# Designing a minibinder for a Leptolyngbya porin family protein

The target is a porin family protein, or possibly one domain of it, from an unclassified Leptolyngbya.

Target sequence: MAGQAAFAQPEEEDEPKQERGYIGIGGNVGFSGDESALGDGGFAIVSRTRIFDYLSLRNSTVFGDETASLFALTGEVPLTNSGGDITAIPFVGGGVWLHGELDPLLSVGVDVPLNDFTVTTRINVGFDNENTDAGLLIGIGYNFSLF

Starting binder: DILYYFFLVFHHIFYYYQAEIIKANAPEEKKEEKEELIEEYKKLLKEFIKDPKNKELNKKLYKLYIKILFN

Predicted complex (target, then binder):
């Protein structure tokens, strides 16, 4: 059985090369708050680094008059089609955002892998004593498998 | 807030690590120029660690990271 023998060689065994994440760019459109580019909007850098099978560190920096940098530890569940291909990776998590001070962040969204790239959609909510900044980030990253 | 500046420094160290990943995945003809930019980034990062309240250094590090990404 040539096809079944081919399965015995590859990924199950020990090729430790998996996609570790992506690095890329995007844009953020703010829909709440005006303390930073998270709430206002701006050009963004995005990344994802997988820590464990179901856990990733997701980072973004949104540039503006008050640049905001976001770090979230996110749990994720890959969704597959009937052929076993991953079609989407919804995620939810929290962490911190840096906007002149350090405050809590919530992040939720979905990654859509497309060959060598991943399209990401993220809703980020940054909390502050007086206000909540929130934005919709859409980005595209180049996938990498090794550090 | 001292915790904020610790995270800000760590943030740029994390971006330095990402810059090395960007170079490793770049076309061979681009790697030498990216390496030069990364060496400059590392030099500025060393200065930023000594002076993390320096807004100019913070801005320069971001600008240089964007150059590394797009170059």
């Amino acid at each position: 059985m040539a096809g079944q023998a081919a399965f015995a060689q590859p990924e199950e065994e020990d090729e430790p090369k998996q996609e570790r994440g992506y690095i890329g760019i995007g844009g953020n459109v703010g829909f709440s708050g005006d303390e930073s580019a998270l709430g206002d909007g701006g050009f963004a850098i995005v990344s994802r680094t997988r820590i464990f099978d179901y856990l990733s560190l997701r980072n973004s920096t949104v540039f503006g008059d008050e640049t905001a940098s976001l770090f979230a530890l996110t749990g994720e569940v890959p969704l597959t089609n009937s052929g076993g291909d991953i079609t989407a990776i919804p995620f939810v998590g929290g962490g911190v955002w840096l906007h002149g001070e350090l405050d809590p962040l919530l992040s939720v969204g979905v990654d859509v892998p497309l060959n060598d790239f991943t399209v990401t959609t993220r809703i980020n909510v940054g909390f502050d004593n007086e206000n909540t900044d929130a934005g919709l980030l859409i980005g595209i990253g180049y996938n990498f498998s090794l550090f | 807030d001292i915790l904020y500046y610790f995270f800000l420094v760590f943030h740029h160290i994390f971006y330095y690590y990402q810059a090395e990943i960007i170079k490793a995945n770049a076309p061979e003809e681009k790697k030498e120029e990216k390496e030069e930019l990364i060496e400059e980034y590392k030099k500025l990062l060393k200065e930023f660690i000594k002076d993390p309240k320096n807004k100019e250094l913070n801005k320069k590090l971001y600008k240089l990271y964007i150059k590394i990404l797009f170059n």

All structures and binding effects described here come from computation rather than measurement.

## 1. Leu8Phe + Phe14Tyr + Gln18Ser

Problem: On binder helix 1, Leu8 grazes target Leu98, Phe14 lies against target Leu57, Asn59 and Phe71, and Gln18 meets target Ile23 and hydrogen-bonds to Ser47. What does mutating all three do?

Solution: The variant is predicted to bind far worse. It cannot be placed reliably on the target, so contacts cannot identify a culprit. The starting binder remains the parent sequence.

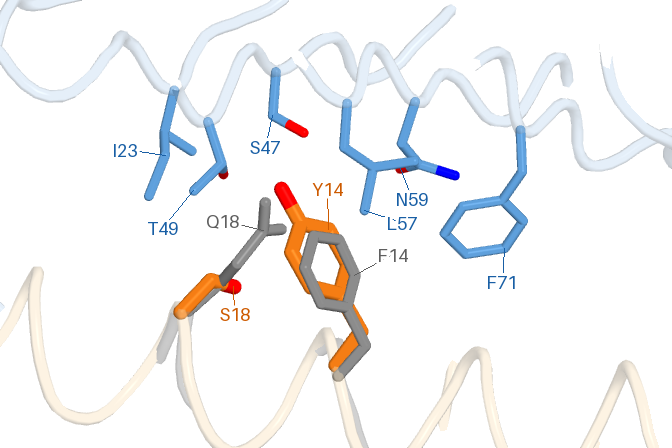
Phe14Tyr + Gln18Ser overlaid on the parent's pose near target Ile23, Ser47, Leu57 and Phe71, with old side chains gray, new ones orange and target residues blue. Dashes in these pictures mark polar contacts in a single prediction; only those that persist from model to model count as bonds in the text.

## 2. Tyr65Phe

Problem: Tyr65, on binder helix 3, rests against target Ile45. What happens without its hydroxyl?

Solution: Predicted affinity rises, and Tyr65Phe enters the parent sequence. The ring still meets Ile45, which binder Tyr15 now also reaches. A fully nonpolar ring probably suits this aliphatic neighbor better.

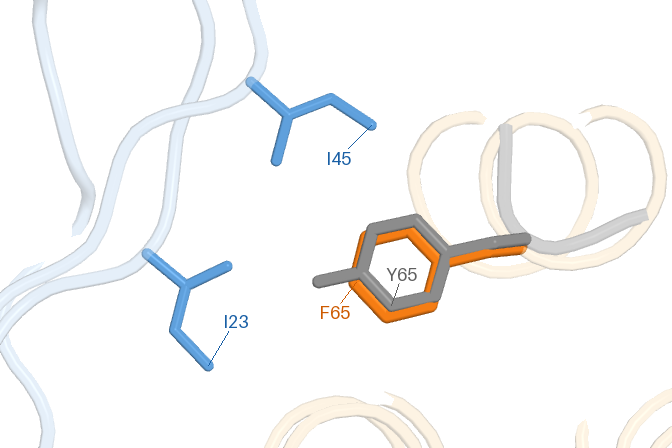
Tyr65Phe beside target Ile23 and Ile45.

## 3. Phe65Met

Problem: Binder Phe65 contacts target Ile45. How does methionine compare?

Solution: It is computed to be strongly unfavorable, so Phe65 stays. Met65 only brushes Ile45, suggesting that a flexible chain covers this spot less well than a ring.

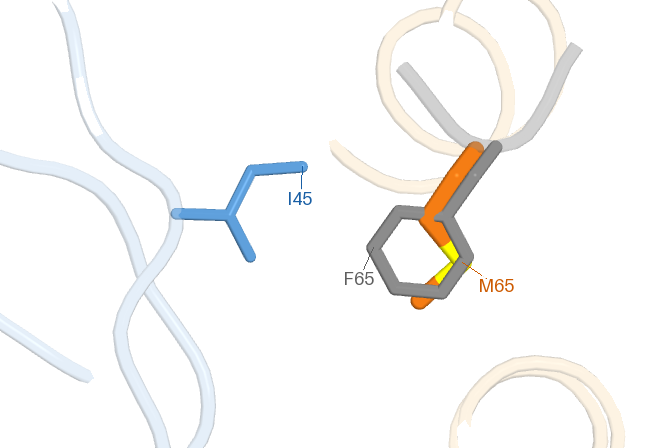
Phe65Met beside target Ile45.

## 4. Ile66Thr

Problem: Ile66, on binder helix 3, leans on target Phe63. What does threonine do here?

Solution: Predicted affinity falls, and Ile66 is kept. Thr66 loses Phe63 and only grazes target Ile45, which binder Tyr15 no longer contacts. Threonine is probably too small and polar for this patch.

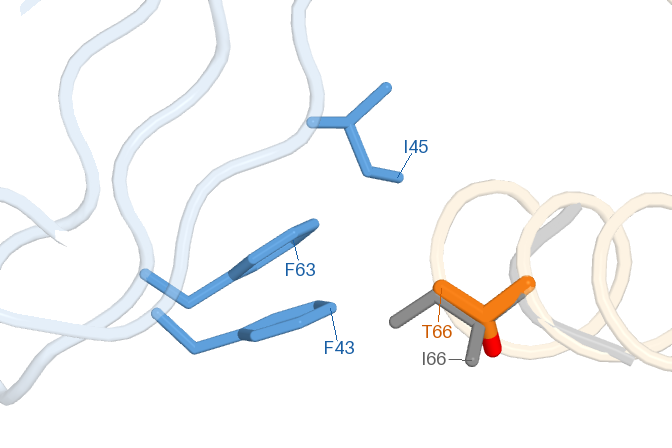
Ile66Thr with target Phe43, Ile45 and Phe63.

## 5. His11Tyr

Problem: His11, on binder helix 1, hydrogen-bonds to target Ser69 and touches Phe71. How does tyrosine fare?

Solution: The variant is less likely to bind, by the model, and is dropped. Tyr11 hydrogen-bonds to target Thr61 and the backbone of Ser60 and Leu70, but binder Tyr15 loses target Ile45 and Asn59. The larger ring may gain its contacts at its neighbor's expense.

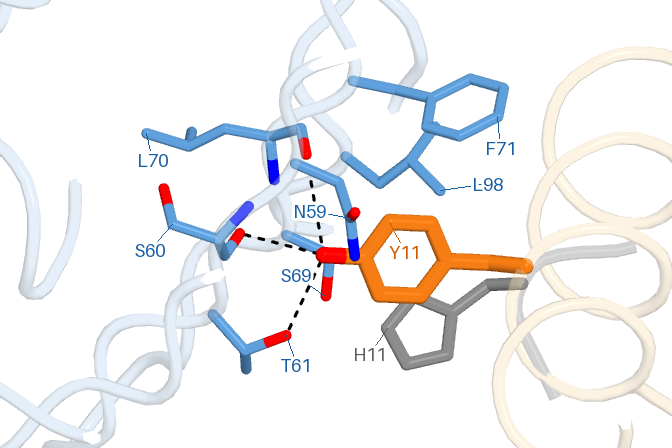
His11Tyr among target Ser60, Thr61, Ser69, Leu70 and Phe71.

## 6. Ile66Tyr

Problem: What if binder Ile66, against target Phe63, becomes aromatic?

Solution: This variant is predicted to bind worse, leaving the parent sequence unchanged. Tyr66 contacts target Phe43 instead of Phe63. As with threonine, losing Phe63 may explain the cost.

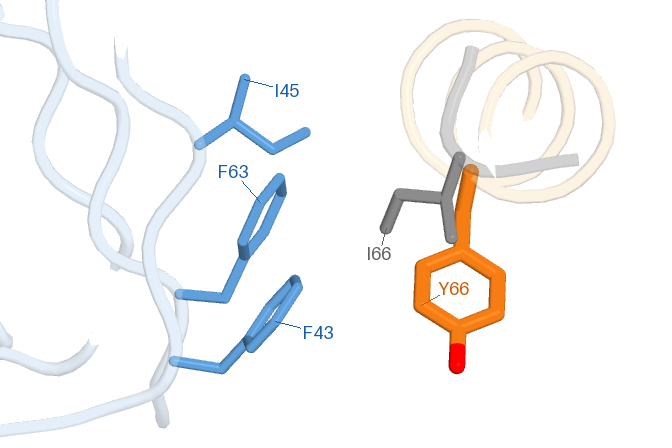
Ile66Tyr with target Phe43, Ile45 and Phe63.

## 7. Leu3Val + Tyr4Phe + Phe70Ile

Problem: Early in binder helix 1, Leu3 touches target Leu102, and Tyr4 touches target Leu98, Gly100 and Glu101. Phe70, on helix 3, meets target Ile25 and Phe43. What follows from trimming all three?

Solution: The combination is computed to be unfavorable and is discarded. Phe4 keeps its partners, but Val3 hardly reaches Leu102 and Ile70 makes no lasting contact. Reduced packing is a plausible cause, though no mutation can be singled out.

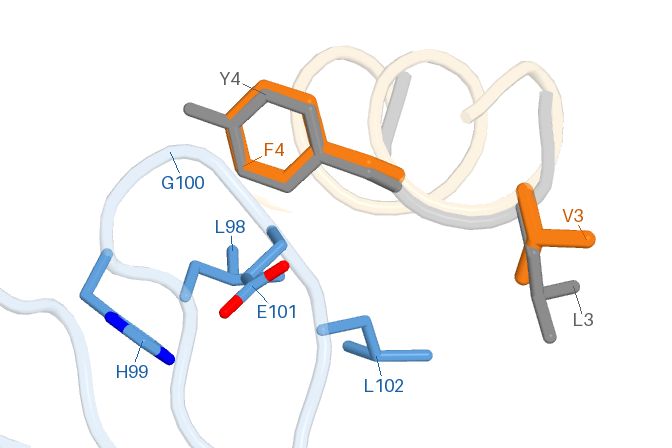
Leu3Val + Tyr4Phe near target Leu98, Gly100, Glu101 and Leu102.

## 8. Tyr15Leu

Problem: Tyr15, on binder helix 1, lies against target Ile45 and Asn59 and hydrogen-bonds to Asn59 and Thr61. What is leucine's effect?

Solution: Predicted affinity falls sharply, so Tyr15 stays. Leu15 only skims Asn59, and its side chain cannot hydrogen-bond. The site appears to need tyrosine's reach and polar tip.

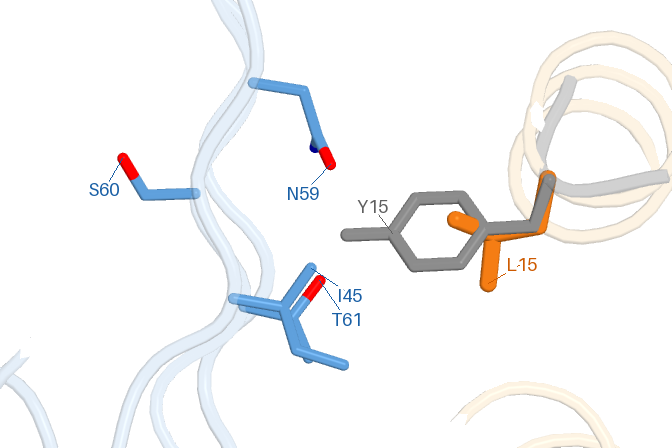
Tyr15Leu with target Ile45, Asn59 and Thr61.

## 9. Leu69His

Problem: Leu69, on binder helix 3, lightly touches target Ile23, Gly24, Ile25 and Ile45. How does histidine compare?

Solution: The variant is predicted to bind much worse and is dropped. His69 does settle against Ile23 and Gly24, while binder Phe10 loses target Phe71. Burying a polar ring on this nonpolar surface is probably costly.

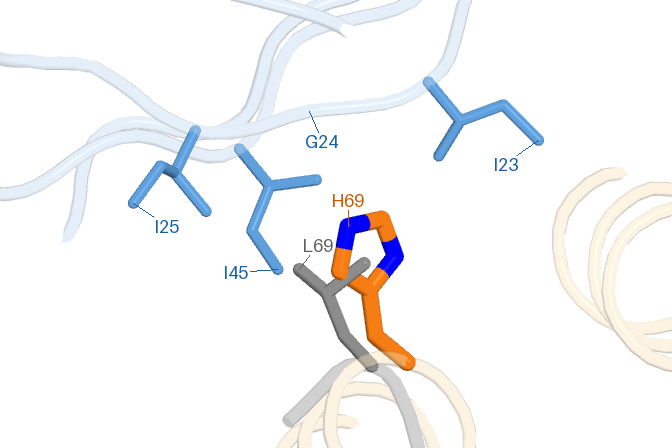
Leu69His with target Ile23, Gly24, Ile25 and Ile45.

## 10. Phe7Met + Gln18Tyr + Ile21Asp

Problem: Along binder helix 1, Phe7 contacts target Val96, Leu98 and Leu102; Gln18, target Ile23 and Ser47; and Ile21, target Ile23, Phe144 and Phe147. What do these mutations do together?

Solution: They are computed to be highly unfavorable, and none is kept. Tyr18 adds contacts, including a hydrogen bond to target Thr49, but Met7 loses Val96 and Asp21 scarcely reaches the phenylalanines. A charge beside those rings may contribute, though its effect is not isolated.

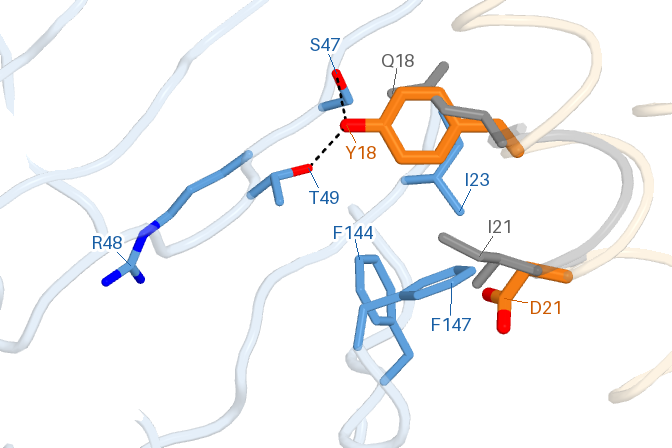
Gln18Tyr + Ile21Asp near target Ile23, Ser47, Thr49, Phe144 and Phe147.

## 11. Tyr15Met + Ile21Tyr + Phe65Met

Problem: Binder Tyr15 engages target Ile45, Asn59 and Thr61; Ile21 meets target Ile23, Phe144 and Phe147; and Phe65 shares Ile45. What happens when all three change?

Solution: By the model, this variant is far less likely to bind, and it is set aside. No dependable bound arrangement emerges. Losing the rings at 15 and 65 probably contributes, since removing either alone is also unfavorable.

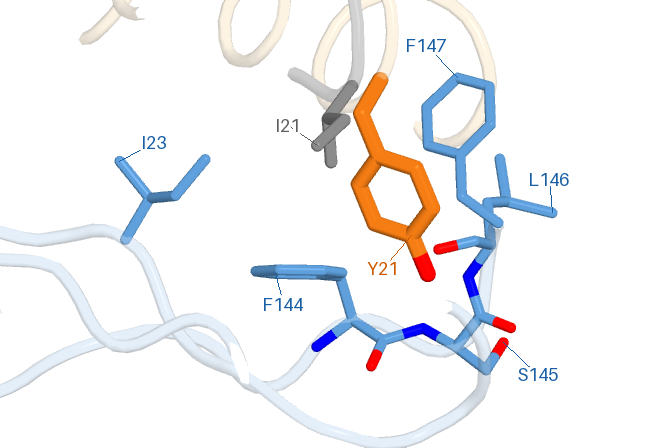
Ile21Tyr overlaid on the parent's pose near target Ile23, Phe144 and Phe147.

## 12. Phe70His

Problem: Binder Phe70 sits against target Ile25 and Phe43. What does histidine do here?

Solution: Predicted affinity is about the same, and the parent sequence keeps Phe70. His70 makes no persistent contact with the target, suggesting that packing at this position is dispensable.

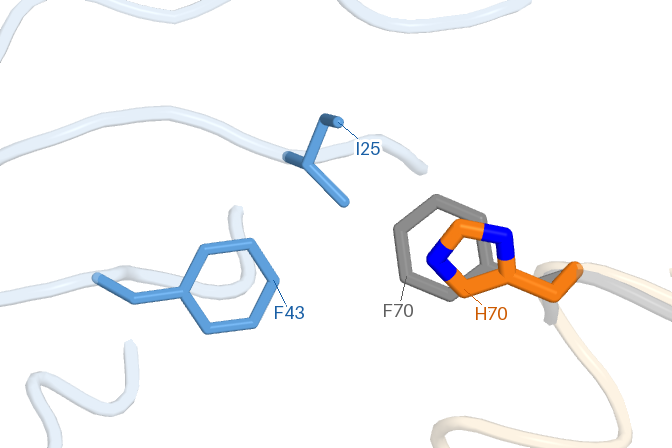
Phe70His with target Ile25 and Phe43.

## 13. Leu69Phe

Problem: Binder Leu69 lightly touches target Ile23, Gly24, Ile25 and Ile45. How does phenylalanine compare?

Solution: The variant is predicted to bind better and becomes the parent sequence. Phe69 lies across Ile23, Gly24 and Ile25, while binder His11 and Ile66 gain packing with target Ser69 and Ile45, respectively. Glycine has no side chain, so Gly24 probably leaves a hollow that a nonpolar ring fills well.

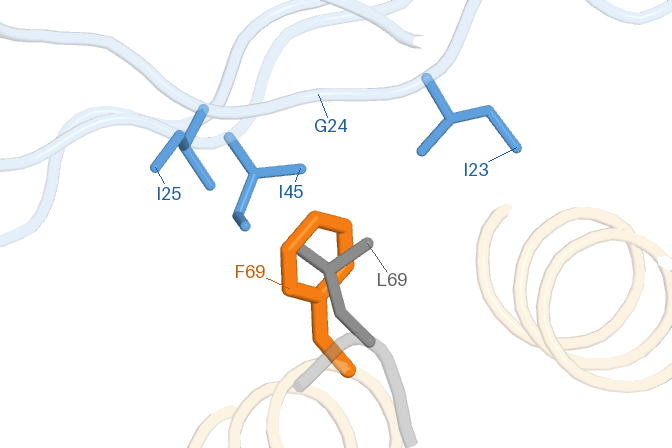
Leu69Phe with target Ile23, Gly24, Ile25 and Ile45.

## 14. Phe14Tyr

Problem: Binder Phe14 contacts target Leu57, Asn59 and Phe71. What does adding a hydroxyl do?

Solution: Predicted affinity falls, and the parent sequence is unchanged. Tyr14 keeps those partners and hydrogen-bonds to target Ser47 and Thr49, but the packing just gained by binder His11 and Ile66 disappears. The new bonds may not repay that loss and the cost of stripping water from the hydroxyl.

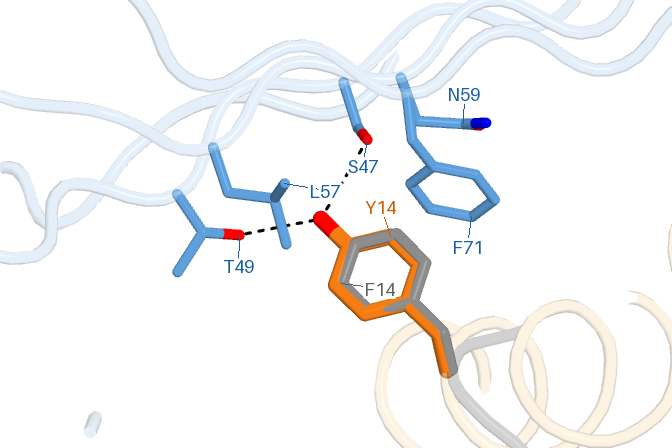
Phe14Tyr with target Ser47, Thr49, Leu57, Asn59 and Phe71.

## 15. Ile21Val

Problem: Binder Ile21 meets target Ile23, Phe144 and Phe147. What if it is one carbon smaller?

Solution: Computed binding is essentially unchanged, and the variant is not adopted. Val21 reaches the same residues, so the extra carbon seems to matter little.

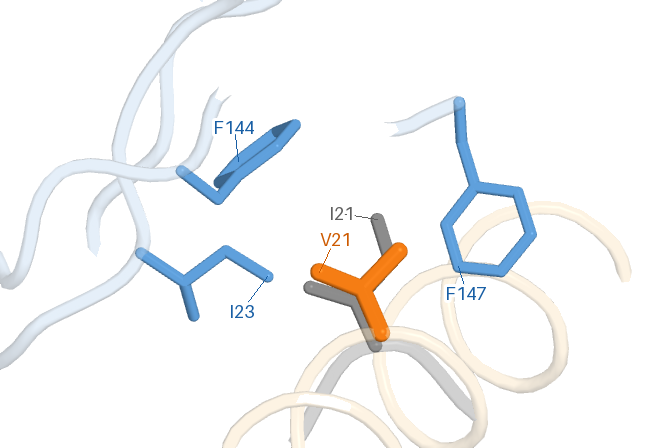
Ile21Val with target Ile23, Phe144 and Phe147.

## 16. Phe70Glu

Problem: How does glutamate fare in place of binder Phe70, beside target Ile25 and Phe43?

Solution: The variant is predicted to bind far worse, so Phe70 stays. Glu70 finds no stable partner, and binder His11 and Ile66 lose their recently gained packing. Since histidine also disengages without a clear penalty, the likelier problem is negative charge near a hydrophobic surface.

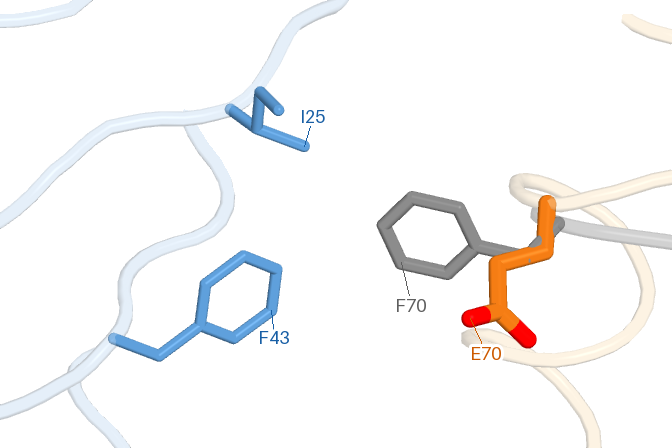
Phe70Glu with target Ile25 and Phe43.

## 17. Phe14Tyr + Ile21Val + Asn25Met

Problem: Binder Phe14 contacts target Leu57, Asn59 and Phe71, and Ile21 contacts target Ile23, Phe144 and Phe147. Further along helix 1, Asn25 grazes target Tyr142 and Phe144. What is the combined effect?

Solution: Predicted affinity rises, and all three mutations join the parent sequence. Met25 nestles against Tyr142 and Phe144, Val21 keeps both phenylalanines, and Tyr14 hydrogen-bonds to target Ser47 and Thr49. Binder Tyr17 also gains Thr49. Because neither other mutation helps alone, methionine's nonpolar reach plausibly matters, but it is untested alone and may depend on them.

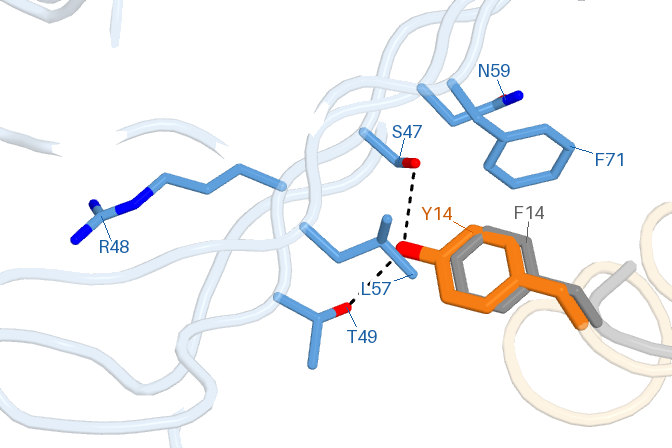
Phe14Tyr among target Ser47, Arg48, Thr49, Leu57, Asn59 and Phe71.

## 18. Phe69His

Problem: Binder Phe69 now covers target Ile23, Gly24, Ile25 and Ile45. What does exchanging its ring for histidine's do?

Solution: The mutation is computed to be strongly unfavorable and is not kept. His69 loses Ile25, and binder His11 and Tyr17 shed contacts too. As in variant 9, the ring's polarity is the likely drawback.

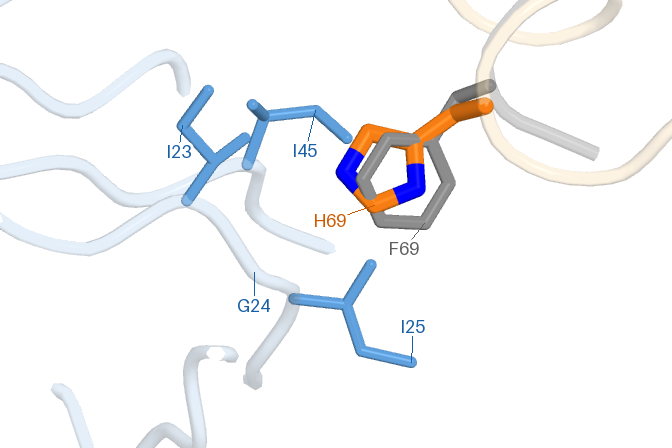
Phe69His with target Ile23, Gly24, Ile25 and Ile45.

## 19. Val21Phe + Ile22Met + Ala24Ser

Problem: On binder helix 1, Val21 meets target Phe144 and Phe147, Ile22 meets target Ile23, and Ala24 brushes target Leu146. How does this combination fare?

Solution: Predicted affinity falls steeply, and the parent sequence stands. Phe21 trades Phe147 for Leu146, Met22 keeps Ile23, and Ser24 has no consistent contact. Binder Tyr17 loses target Thr49 and Phe147. Crowding at position 21 is possible, but the mutations' effects cannot be separated.

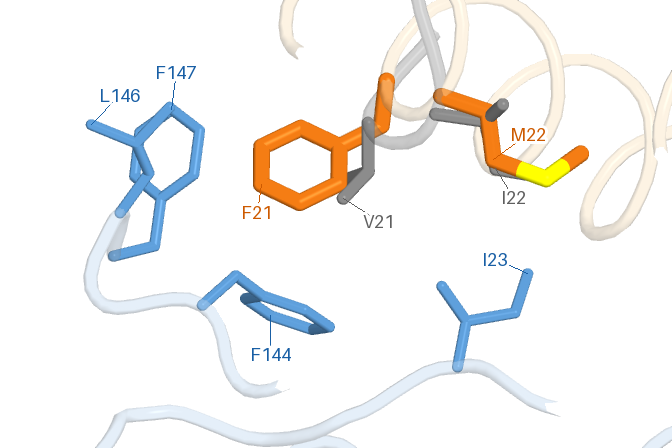
Val21Phe + Ile22Met near target Ile23, Phe144, Leu146 and Phe147.

## What the target wants from a binder

The best design is variant 17, carrying Phe14Tyr + Ile21Val + Asn25Met + Tyr65Phe + Leu69Phe. It is predicted to bind far better than the starting binder, with a confidently modelled interface.

Final sequence: DILYYFFLVFHHIYYYYQAEVIKAMAPEEKKEEKEELIEEYKKLLKEFIKDPKNKELNKKLYKLFIKIFFN

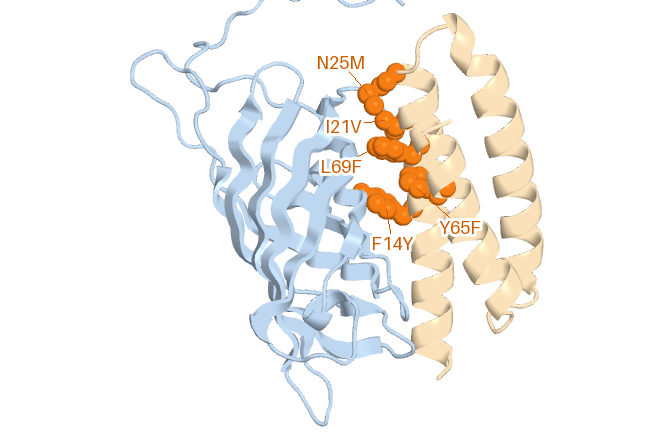
The final complex, with the target pale blue, the binder pale orange and side chains that differ from the start as orange spheres.

The predictions favor a largely hydrophobic face, formed by binder helices 1 and 3, laid across the target's strands. On helix 3, they prefer phenylalanine at 65 against target Ile45, isoleucine at 66 against target Phe63, and phenylalanine at 69 over target Gly24 and its flanking isoleucines.

On helix 1, they favor His11 and Tyr15, which hydrogen-bond to the target's polar patch of Asn59, Thr61 and Ser69. Binder Leu3, Tyr4 and Phe7 cover the region around target Leu98 and Leu102, though their individual importance is untested. Near target Phe144, isoleucine or valine suits position 21, while Met25 and Tyr14 are supported only in combination with Val21.

The predictions argue against histidine at 69, glutamate at 70, and removing the rings at 15 or 65. Less certainly, they disfavor charge or bulk at 21. Extra hydrogen bonds do not ensure better predicted binding, particularly when contacts elsewhere are lost.